# Nanobody variants against a Caudoviricetes coil containing protein

The target is the coil containing protein from unclassified Caudoviricetes.

Target sequence: MPGSLVEFAVNGRSFKCAADADGNTMLGGKSNEFSANGDGISGRLIQTVTGWKFSGVNFAIDDDNDDQEFLQNIADGGRFVPMKAVYSDGTVRAGQGNITGDIEVSSMNGTAPLTLEGPGKFQKQ

Starting nanobody, numbered sequentially along the chain: QLQLVESGGGLVQAGGSMRLSCAASRNISNYTVGWHRQAPGKQRELVAKISRIFIYYADSVKGRFTISRDNTKNTVYLQMNSLKVEDTAVYYCAADSLGSDDEYWGQGTQVTVSS

The predicted pose of the binder on its target:
């Protein structure tokens, strides 16, 4: 198990990430659904392809670096960009994706909880 | 292509110190750069890594090793103090681009710690 998420790079810009106990990570791949046959004793797996997803990642936002505008411009671009997650144990995972959902910056905390997702797998490097 | 060349390895007595250098052929400010080591018969392990924001050390080297970066010289250093026989390994420098999926490795430098 890797350490906690401490840094996330979006299209080459690095952001410190605040630890969020409610955050979730999907690395991407396939999802299975069991479909039982009418005989009651057999069945098959129905597979769907999923992408990768990080939800609930709190990004530290520095308006002196125009971080909010940068992230909004990435989201507005509507294309996949390089994404990298850096963990406290030195692990790096990478994929292509974009920000989904709205970008809302807390003026109290200077953070933005972001959801990031994309196609394929978010793979260890 | 980014080229990485390690230097500074050699033979050292236990308890001694040694500094490894990883010279890059171009600017590395937008890379994560790490030192890995591989002892005979063991798997390669990450020793230390420096990113733009975070520095990681393996538990086995915390307090003894220090990673640092000089972007003006395109060089990453590993200062190794209080060396132990178990630090004996080939040490590799590796760099991962933050803006792409590119990854680069050096050829390695041997560090031998004698008792």
């Amino acid at each position: 198990m890797p350490g906690s998420l401490v840094e996330f790079a979006v299209n080459g810009r690095s952001f410190k990430c605040a630890a969020d106990a409610d955050g979730n990570t999907m690395l991407g791949g396939k999802s299975n659904e069991f479909s039982a046959n009418g005989d009651g004793i057999s069945g098959r797996l129905i597979q769907t392809v999923t992408g990768w997803k990080f939800s609930g990642v709190n990004f530290a936002i520095d308006d002196d670096n125009d971080d909010q505008e940068f992230l909004q411009n990435i989201a507005d671009g509507g294309r996949f960009v390089p994404m990298k997650a850096v963990y406290s144990d030195g692990t790096v995972r990478a994929g292509q994706g974009n920000i989904t959902g709205d970008i809302e910056v807390s003026s109290m905390n200077g953070t933005a909880p972001l959801t990031l997702e994309g196609p394929g797998k978010f793979q260890k490097q | 292509q980014l080229q990485l060349v390690e230097s500074g390895g050699g033979l050292v007595q236990a308890g001694g110190s040694m500094r490894l250098s990883c010279a890059a052929s171009r600017n590395i400010s937008n890379y994560t750069v790490g030192w890995h080591r591989q002892a005979p018969g063991k798997q390669r392990e990450l020793v230390a890594k420096i990113s733009r924001i975070f520095i990681y050390y393996a538990d086995s080297v915390k307090g003894r090793f220090t990673i640092s970066r000089d972007n003006t010289k395109n060089t990453v250093y590993l200062q190794m103090n209080s060396l132990k026989v178990e630090d004996t390994a080939v040490y590799y420098c590796a760099a991962d681009s933050l803006g792409s999926d590119d990854e680069y490795w050096g050829q390695g430098t041997q560090v031998t710690v004698s008792s």

All structures and binding effects described here are predicted by computation, and none has been measured.

## 1. Position 103

The first variant has isoleucine in place of Glu103 in the binder's CDR3. The starting design serves as the reference, and because it has no reliable placement on the target, its contacts are unknown. The modelled interaction gets weaker. The edit trades a negative charge for a branched hydrocarbon, but the variant's placement is also uncertain and offers no structural explanation.

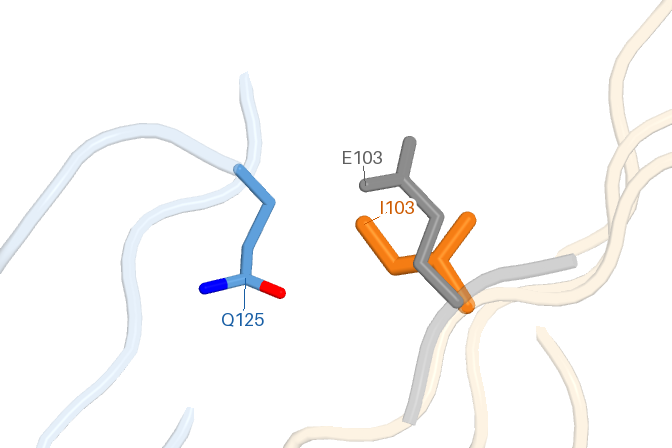
Isoleucine in place of Glu103 near target Gln125, with the old side chain gray, the new one orange and the target blue. Dashes in these pictures mark polar contacts in a single prediction; some don't hold up in repeat predictions, and the text doesn't count them.

## 2. Positions 54 and 97

The binder takes leucine in place of Phe54 in CDR2 and alanine in place of Ser97 in CDR3. Neither original residue has an established partner. The pair scores below the reference. An aromatic ring and a hydroxyl are removed together, and with no dependable model of the complex, the decline cannot be assigned to either.

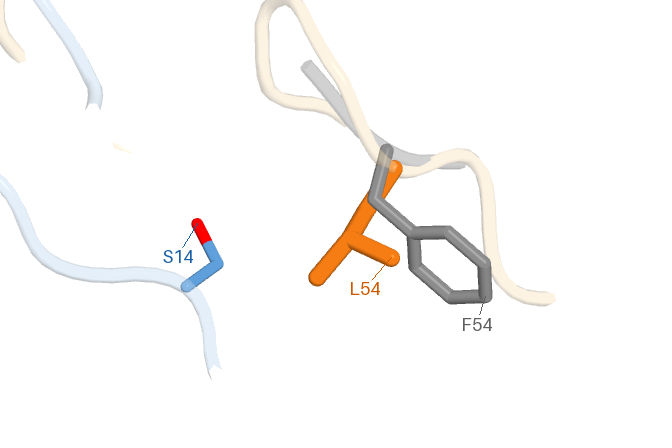
Leucine in place of Phe54 beside target Ser14, with the reference overlaid on the variant's pose.

## 3. Positions 51 and 100

Two binder serines with unknown contacts change: glycine in place of Ser51 in CDR2, and threonine in place of Ser100 in CDR3. These edits are predicted to weaken binding. Glycine allows more backbone motion and threonine adds a branch close to the backbone, but the binding geometry is too uncertain to show whether either matters.

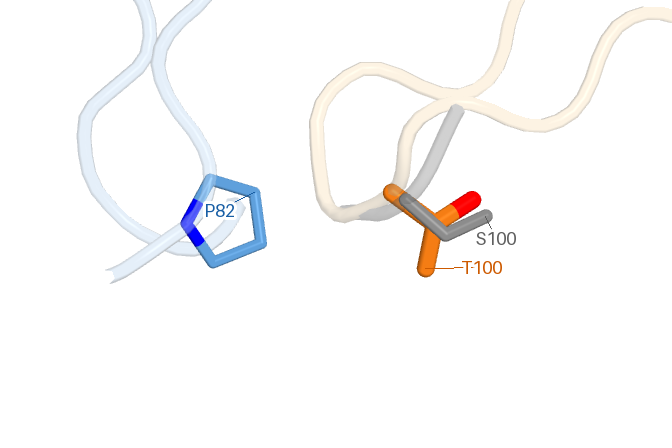
Threonine in place of Ser100, shown with target Pro82.

## 4. Position 97

This variant puts tyrosine in place of Ser97, a CDR3 residue whose partners in the reference are undefined. By the model, it is less likely to bind. No trustworthy contacts emerge for the new ring. Both variants that replace Ser97 fall behind, which may indicate a preference for serine, although only this one tests the position alone.

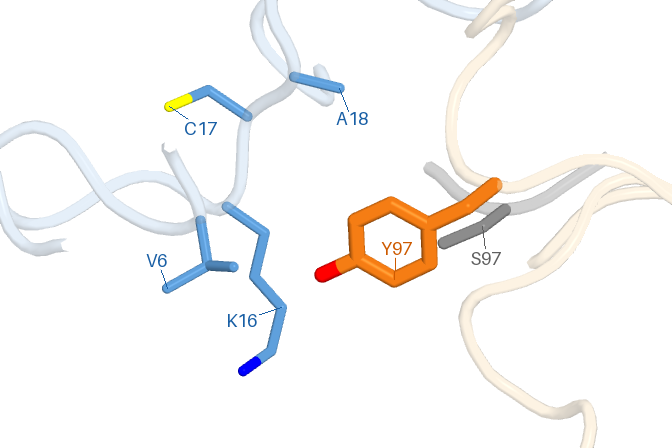
Tyrosine in place of Ser97 with target Val6, Lys16, Cys17 and Ala18, the reference being overlaid on the variant's pose.

## 5. Positions 51 and 96

The edits are histidine in place of Ser51 in CDR2 and glutamine in place of Asp96 in CDR3, again with no known contacts for the old residues. The variant scores below the reference. It adds bulk at one site and removes a charge at the other, but its position on the target is unresolved and the effects cannot be separated.

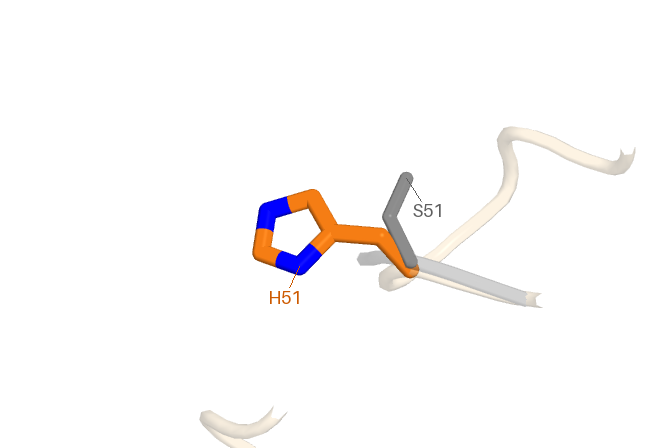
Histidine in place of Ser51, with the reference overlaid on the variant's pose and no target residue near enough to draw.

## 6. Position 54

CDR2 receives arginine in place of Phe54, whose ring has no defined target partner. The modelled interaction weakens, and the binder still lacks a credible placement. A long, charged side chain may suit this position less well than a hydrophobic one, though there are no contacts to support that inference.

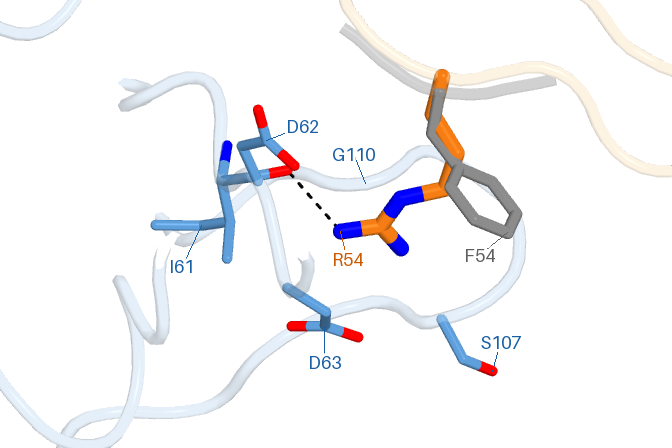
Arginine in place of Phe54 with target Ile61, Asp62, Asp63, Ser107 and Gly110, the reference being overlaid on the variant's pose.

## 7. Positions 98 and 100

CDR3 becomes more polar, with glutamine in place of Leu98 and glutamate in place of Ser100. What the old residues touch is unknown. Together the edits are predicted to weaken binding, so the starting design remains the reference. Lost hydrophobic surface or added charge could be responsible, but the uncertain structure cannot distinguish them.

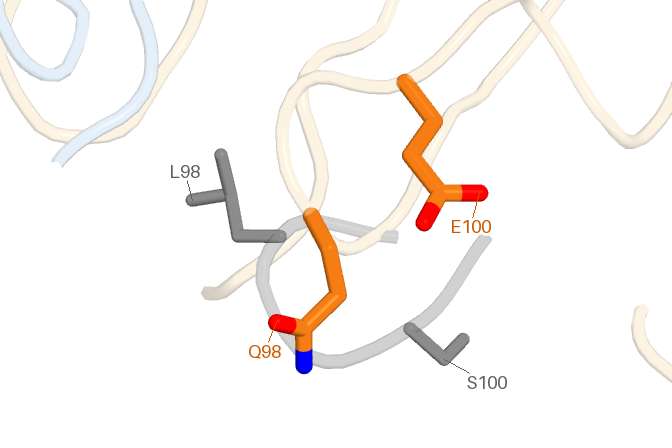
Glutamine in place of Leu98 and glutamate in place of Ser100, with the reference overlaid on the variant's pose and no target residue within drawing range.

## 8. Positions 53 and 99

This variant has phenylalanine in place of Ile53 in CDR2 and leucine in place of Gly99 in CDR3. Neither old residue has assignable contacts. The modelled interaction gets stronger, and the variant becomes the reference, carrying both edits forward.

The binder now adopts a well-defined position. Its Phe53 lies against target Glu7, Ser14, Phe15 and Lys16 and forms a backbone hydrogen bond to Glu7. Its Leu99 rests on the target loop at Asn11 and Gly12. The broad aromatic ring plausibly anchors CDR2 on the target's strands, but this variant does not isolate either edit's contribution.

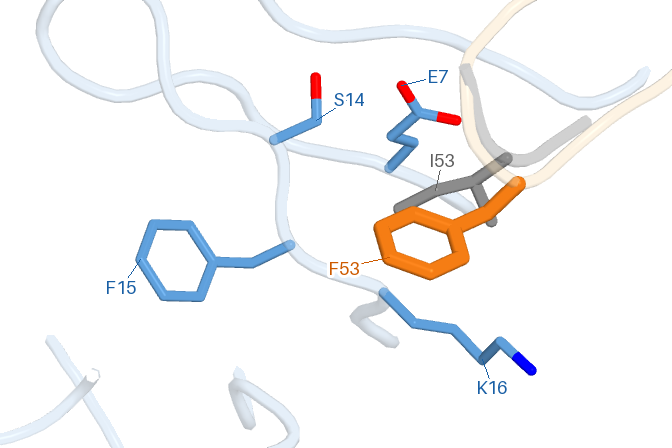
Phenylalanine in place of Ile53, shown with target Glu7, Ser14, Phe15 and Lys16.

## 9. Positions 96 and 100

CDR3 takes glycine in place of both Asp96 and Ser100. In the reference, Asp96 only grazes target Gln125, while Ser100 makes a backbone hydrogen bond to target Lys84. The variant scores far below the reference and can no longer be placed reliably. Glycine can still make backbone hydrogen bonds, so a possible cause is that two glycines leave the loop too flexible to hold its binding shape.

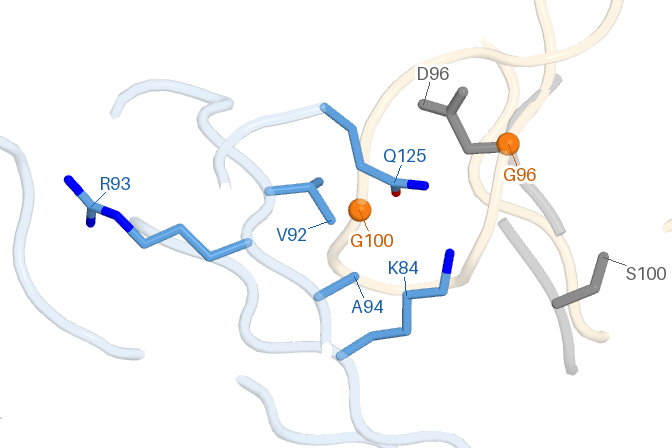
Glycine in place of Asp96 and Ser100, overlaid on the reference pose with target Lys84, Val92, Arg93, Ala94 and Gln125.

## 10. Positions 56 and 100

The binder has histidine in place of Tyr56 in CDR2 and tyrosine in place of Ser100 in CDR3. Tyr56 sits against target Asp89 and Gly90, and Ser100 has its backbone bond to target Lys84. By the model, this variant is much less likely to bind. Its new contacts cannot be determined. The smaller histidine may cover the target less well, or tyrosine may crowd CDR3, and either could account for the drop.

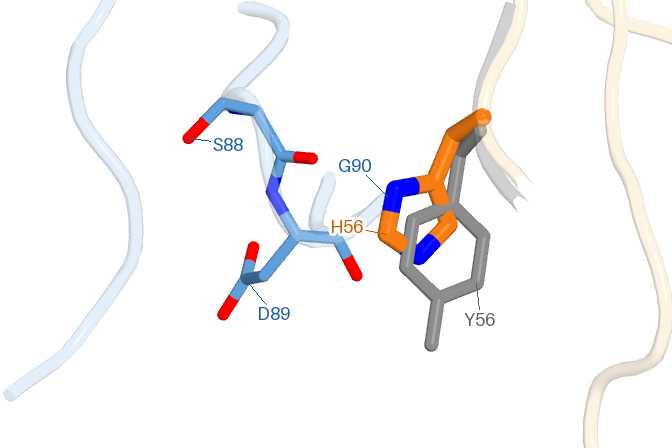
Histidine in place of Tyr56, overlaid on the reference pose with target Ser88, Asp89 and Gly90.

## 11. Position 101

Arginine in place of Asp101 reverses a charge in CDR3. The aspartate makes only marginal contact with target Lys84, Ala94 and Gln125. The edit is predicted to weaken binding greatly, and the complex loses its defined arrangement. Such light contacts do not explain so large an effect. Arginine may be repelled by target Lys84, or the aspartate may help to shape its own loop.

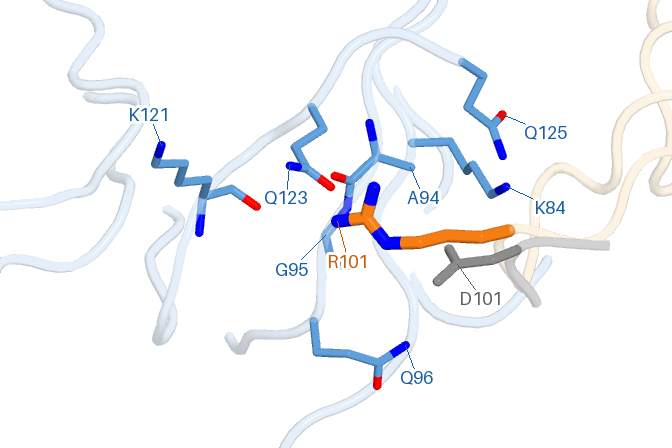
Arginine in place of Asp101, overlaid on the reference pose with target residues including Lys84, Ala94, Lys121 and Gln125.

## 12. Positions 49 and 56

Both edits fall in CDR2: histidine in place of Lys49 and lysine in place of Tyr56. Lys49 donates a hydrogen bond to the backbone of target Gly90, and Tyr56 covers target Asp89 and Gly90. The modelled interaction gets much weaker, with no dependable placement for the variant. Histidine lacks lysine's reach and lysine lacks tyrosine's flat face, so the pair may undo both holds on Gly90. Their individual costs are unknown.

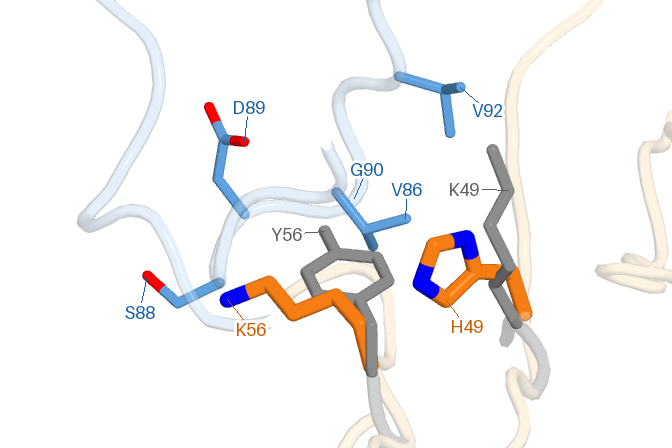
Lysine in place of Tyr56 and histidine in place of Lys49, shown with target Val86, Ser88, Asp89, Gly90 and Val92.

## 13. Position 51

The edit is tyrosine in place of Ser51, a CDR2 residue that hydrogen bonds to target Glu7. This variant scores far below the reference, and its binding geometry is unresolved. Tyrosine keeps a hydroxyl but carries it at the end of a large ring, probably too far out to preserve the bond. The earlier glycine and histidine variants also fit a preference for serine here, although each had a second edit.

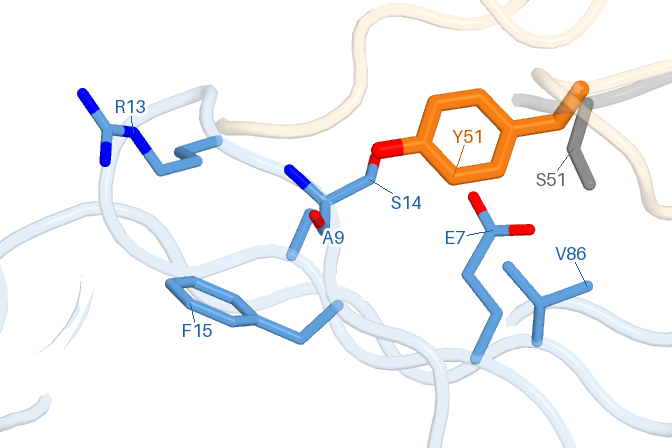
Tyrosine in place of Ser51, overlaid on the reference pose with target Glu7, Ala9, Arg13, Ser14, Phe15 and Val86.

## 14. Position 30

CDR1 receives tyrosine in place of Asn30, which just brushes target Gly12. The model makes this variant less likely to bind, and the reference is kept. No firm contacts can be assigned to the tyrosine. A bulky ring may fit poorly beside the target loop, but the slight original contact leaves the reason open.

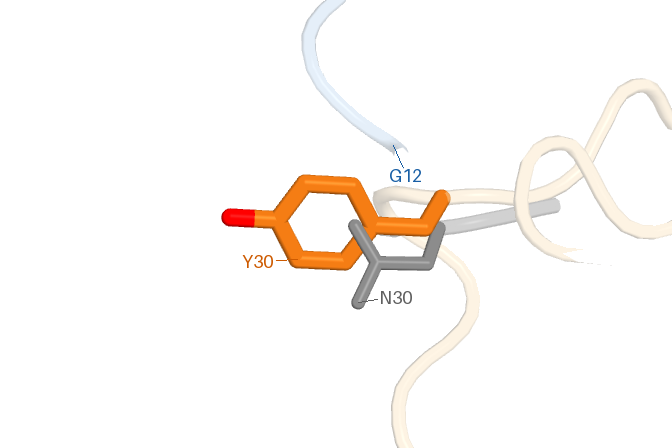
Tyrosine in place of Asn30, shown with target Gly12.

## 15. Position 54

This variant has leucine in place of Phe54 as its only edit. In the reference, this CDR2 ring lies against target Val6 and Ser88. The edit is predicted to strengthen binding greatly, and the variant becomes the reference.

Leu54 keeps both partners and also reaches target Val86. Elsewhere, binder Lys49 settles against target Gly90, while binder Arg52 loses a backbone hydrogen bond to target Glu7. A compact, branched side chain probably fits the two valines better than a flat ring and lets CDR2 adjust its seating. The same edit appears in variant 2, which scores below the start. That variant also carries Ala97 and lacks Phe53 and Leu99, so its result does not reflect leucine alone.

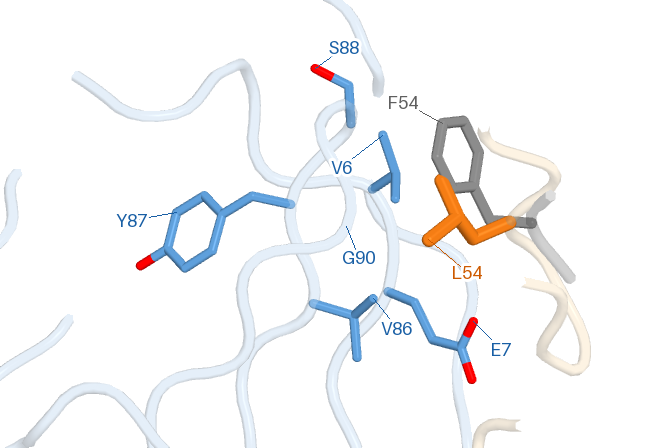
Leucine in place of Phe54, shown with target Val6, Glu7, Val86, Tyr87, Ser88 and Gly90.

## 16. Positions 32 and 99

The binder takes isoleucine in place of Thr32 in CDR1 and glycine in place of Leu99, restoring the starting residue in CDR3. Thr32 has no consistent target contact, whereas Leu99 rests on target Asn11 and Gly12. The variant scores above the reference, and both edits are kept.

Ile32 now meets target Val86, while Gly99 only skims target Asn11, Gly12 and Pro82. Isoleucine plausibly extends the hydrophobic cluster around Val86, and glycine may relax CDR3, but the gain cannot be credited to either alone. The packing of Leu99 appears dispensable in this setting.

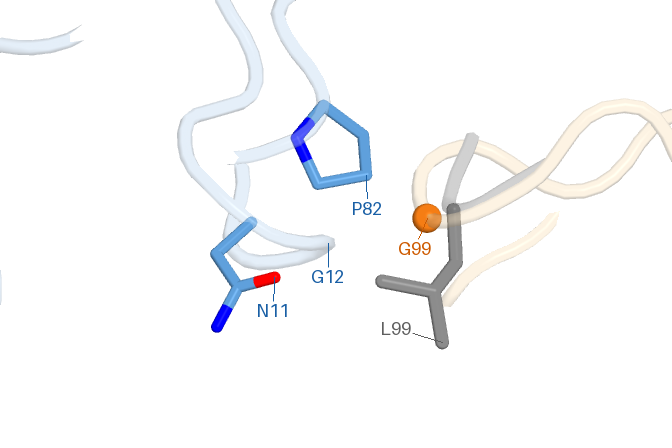
Glycine in place of Leu99, shown with target Asn11, Gly12 and Pro82.

## Best design and what the predictions favor

Variant 16 is the best design overall, with a confidently modelled interface and much stronger predicted binding than the start. It differs from the starting nanobody by isoleucine in place of Thr32, phenylalanine in place of Ile53 and leucine in place of Phe54.

Final sequence: QLQLVESGGGLVQAGGSMRLSCAASRNISNYIVGWHRQAPGKQRELVAKISRFLIYYADSVKGRFTISRDNTKNTVYLQMNSLKVEDTAVYYCAADSLGSDDEYWGQGTQVTVSS

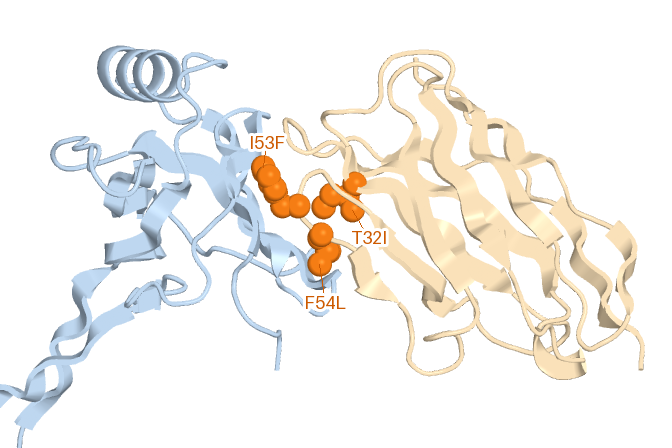
The whole final complex, with the target pale blue, the binder pale orange and the side chains that differ from the start as orange spheres.

The predictions favor a binder that covers the target's strands with well-fitted hydrophobic side chains, mainly from CDR2. An aromatic ring at binder position 53 spans target Glu7 and Ser14 to Lys16. Branched aliphatic residues at binder positions 54 and 32 share target Val86, with Leu54 also reaching target Val6 and Ser88. Binder Tyr56 lies on target Asp89 and Gly90, and binder Leu98 on target Ala9. Among these choices, only leucine at 54 is supported by a single-edit comparison.

Hydrogen bonds complete the modelled interface. The binder's small Ser51 pairs with target Glu7, and its long Lys49 and Arg52 reach the target backbone at Gly90 and Ser14, respectively. In CDR3, Ser97 and Ser100 make backbone bonds to target Lys84, while position 99 appears to need no large side chain.

The predictions argue against tyrosine at binder positions 30, 51 and 97, and against arginine at 54 or at 101, where aspartate is preferred near target Lys84. With less certainty about individual residues, the paired edits also favor keeping the binder's Lys49, Tyr56, Asp96, Leu98 and Ser100.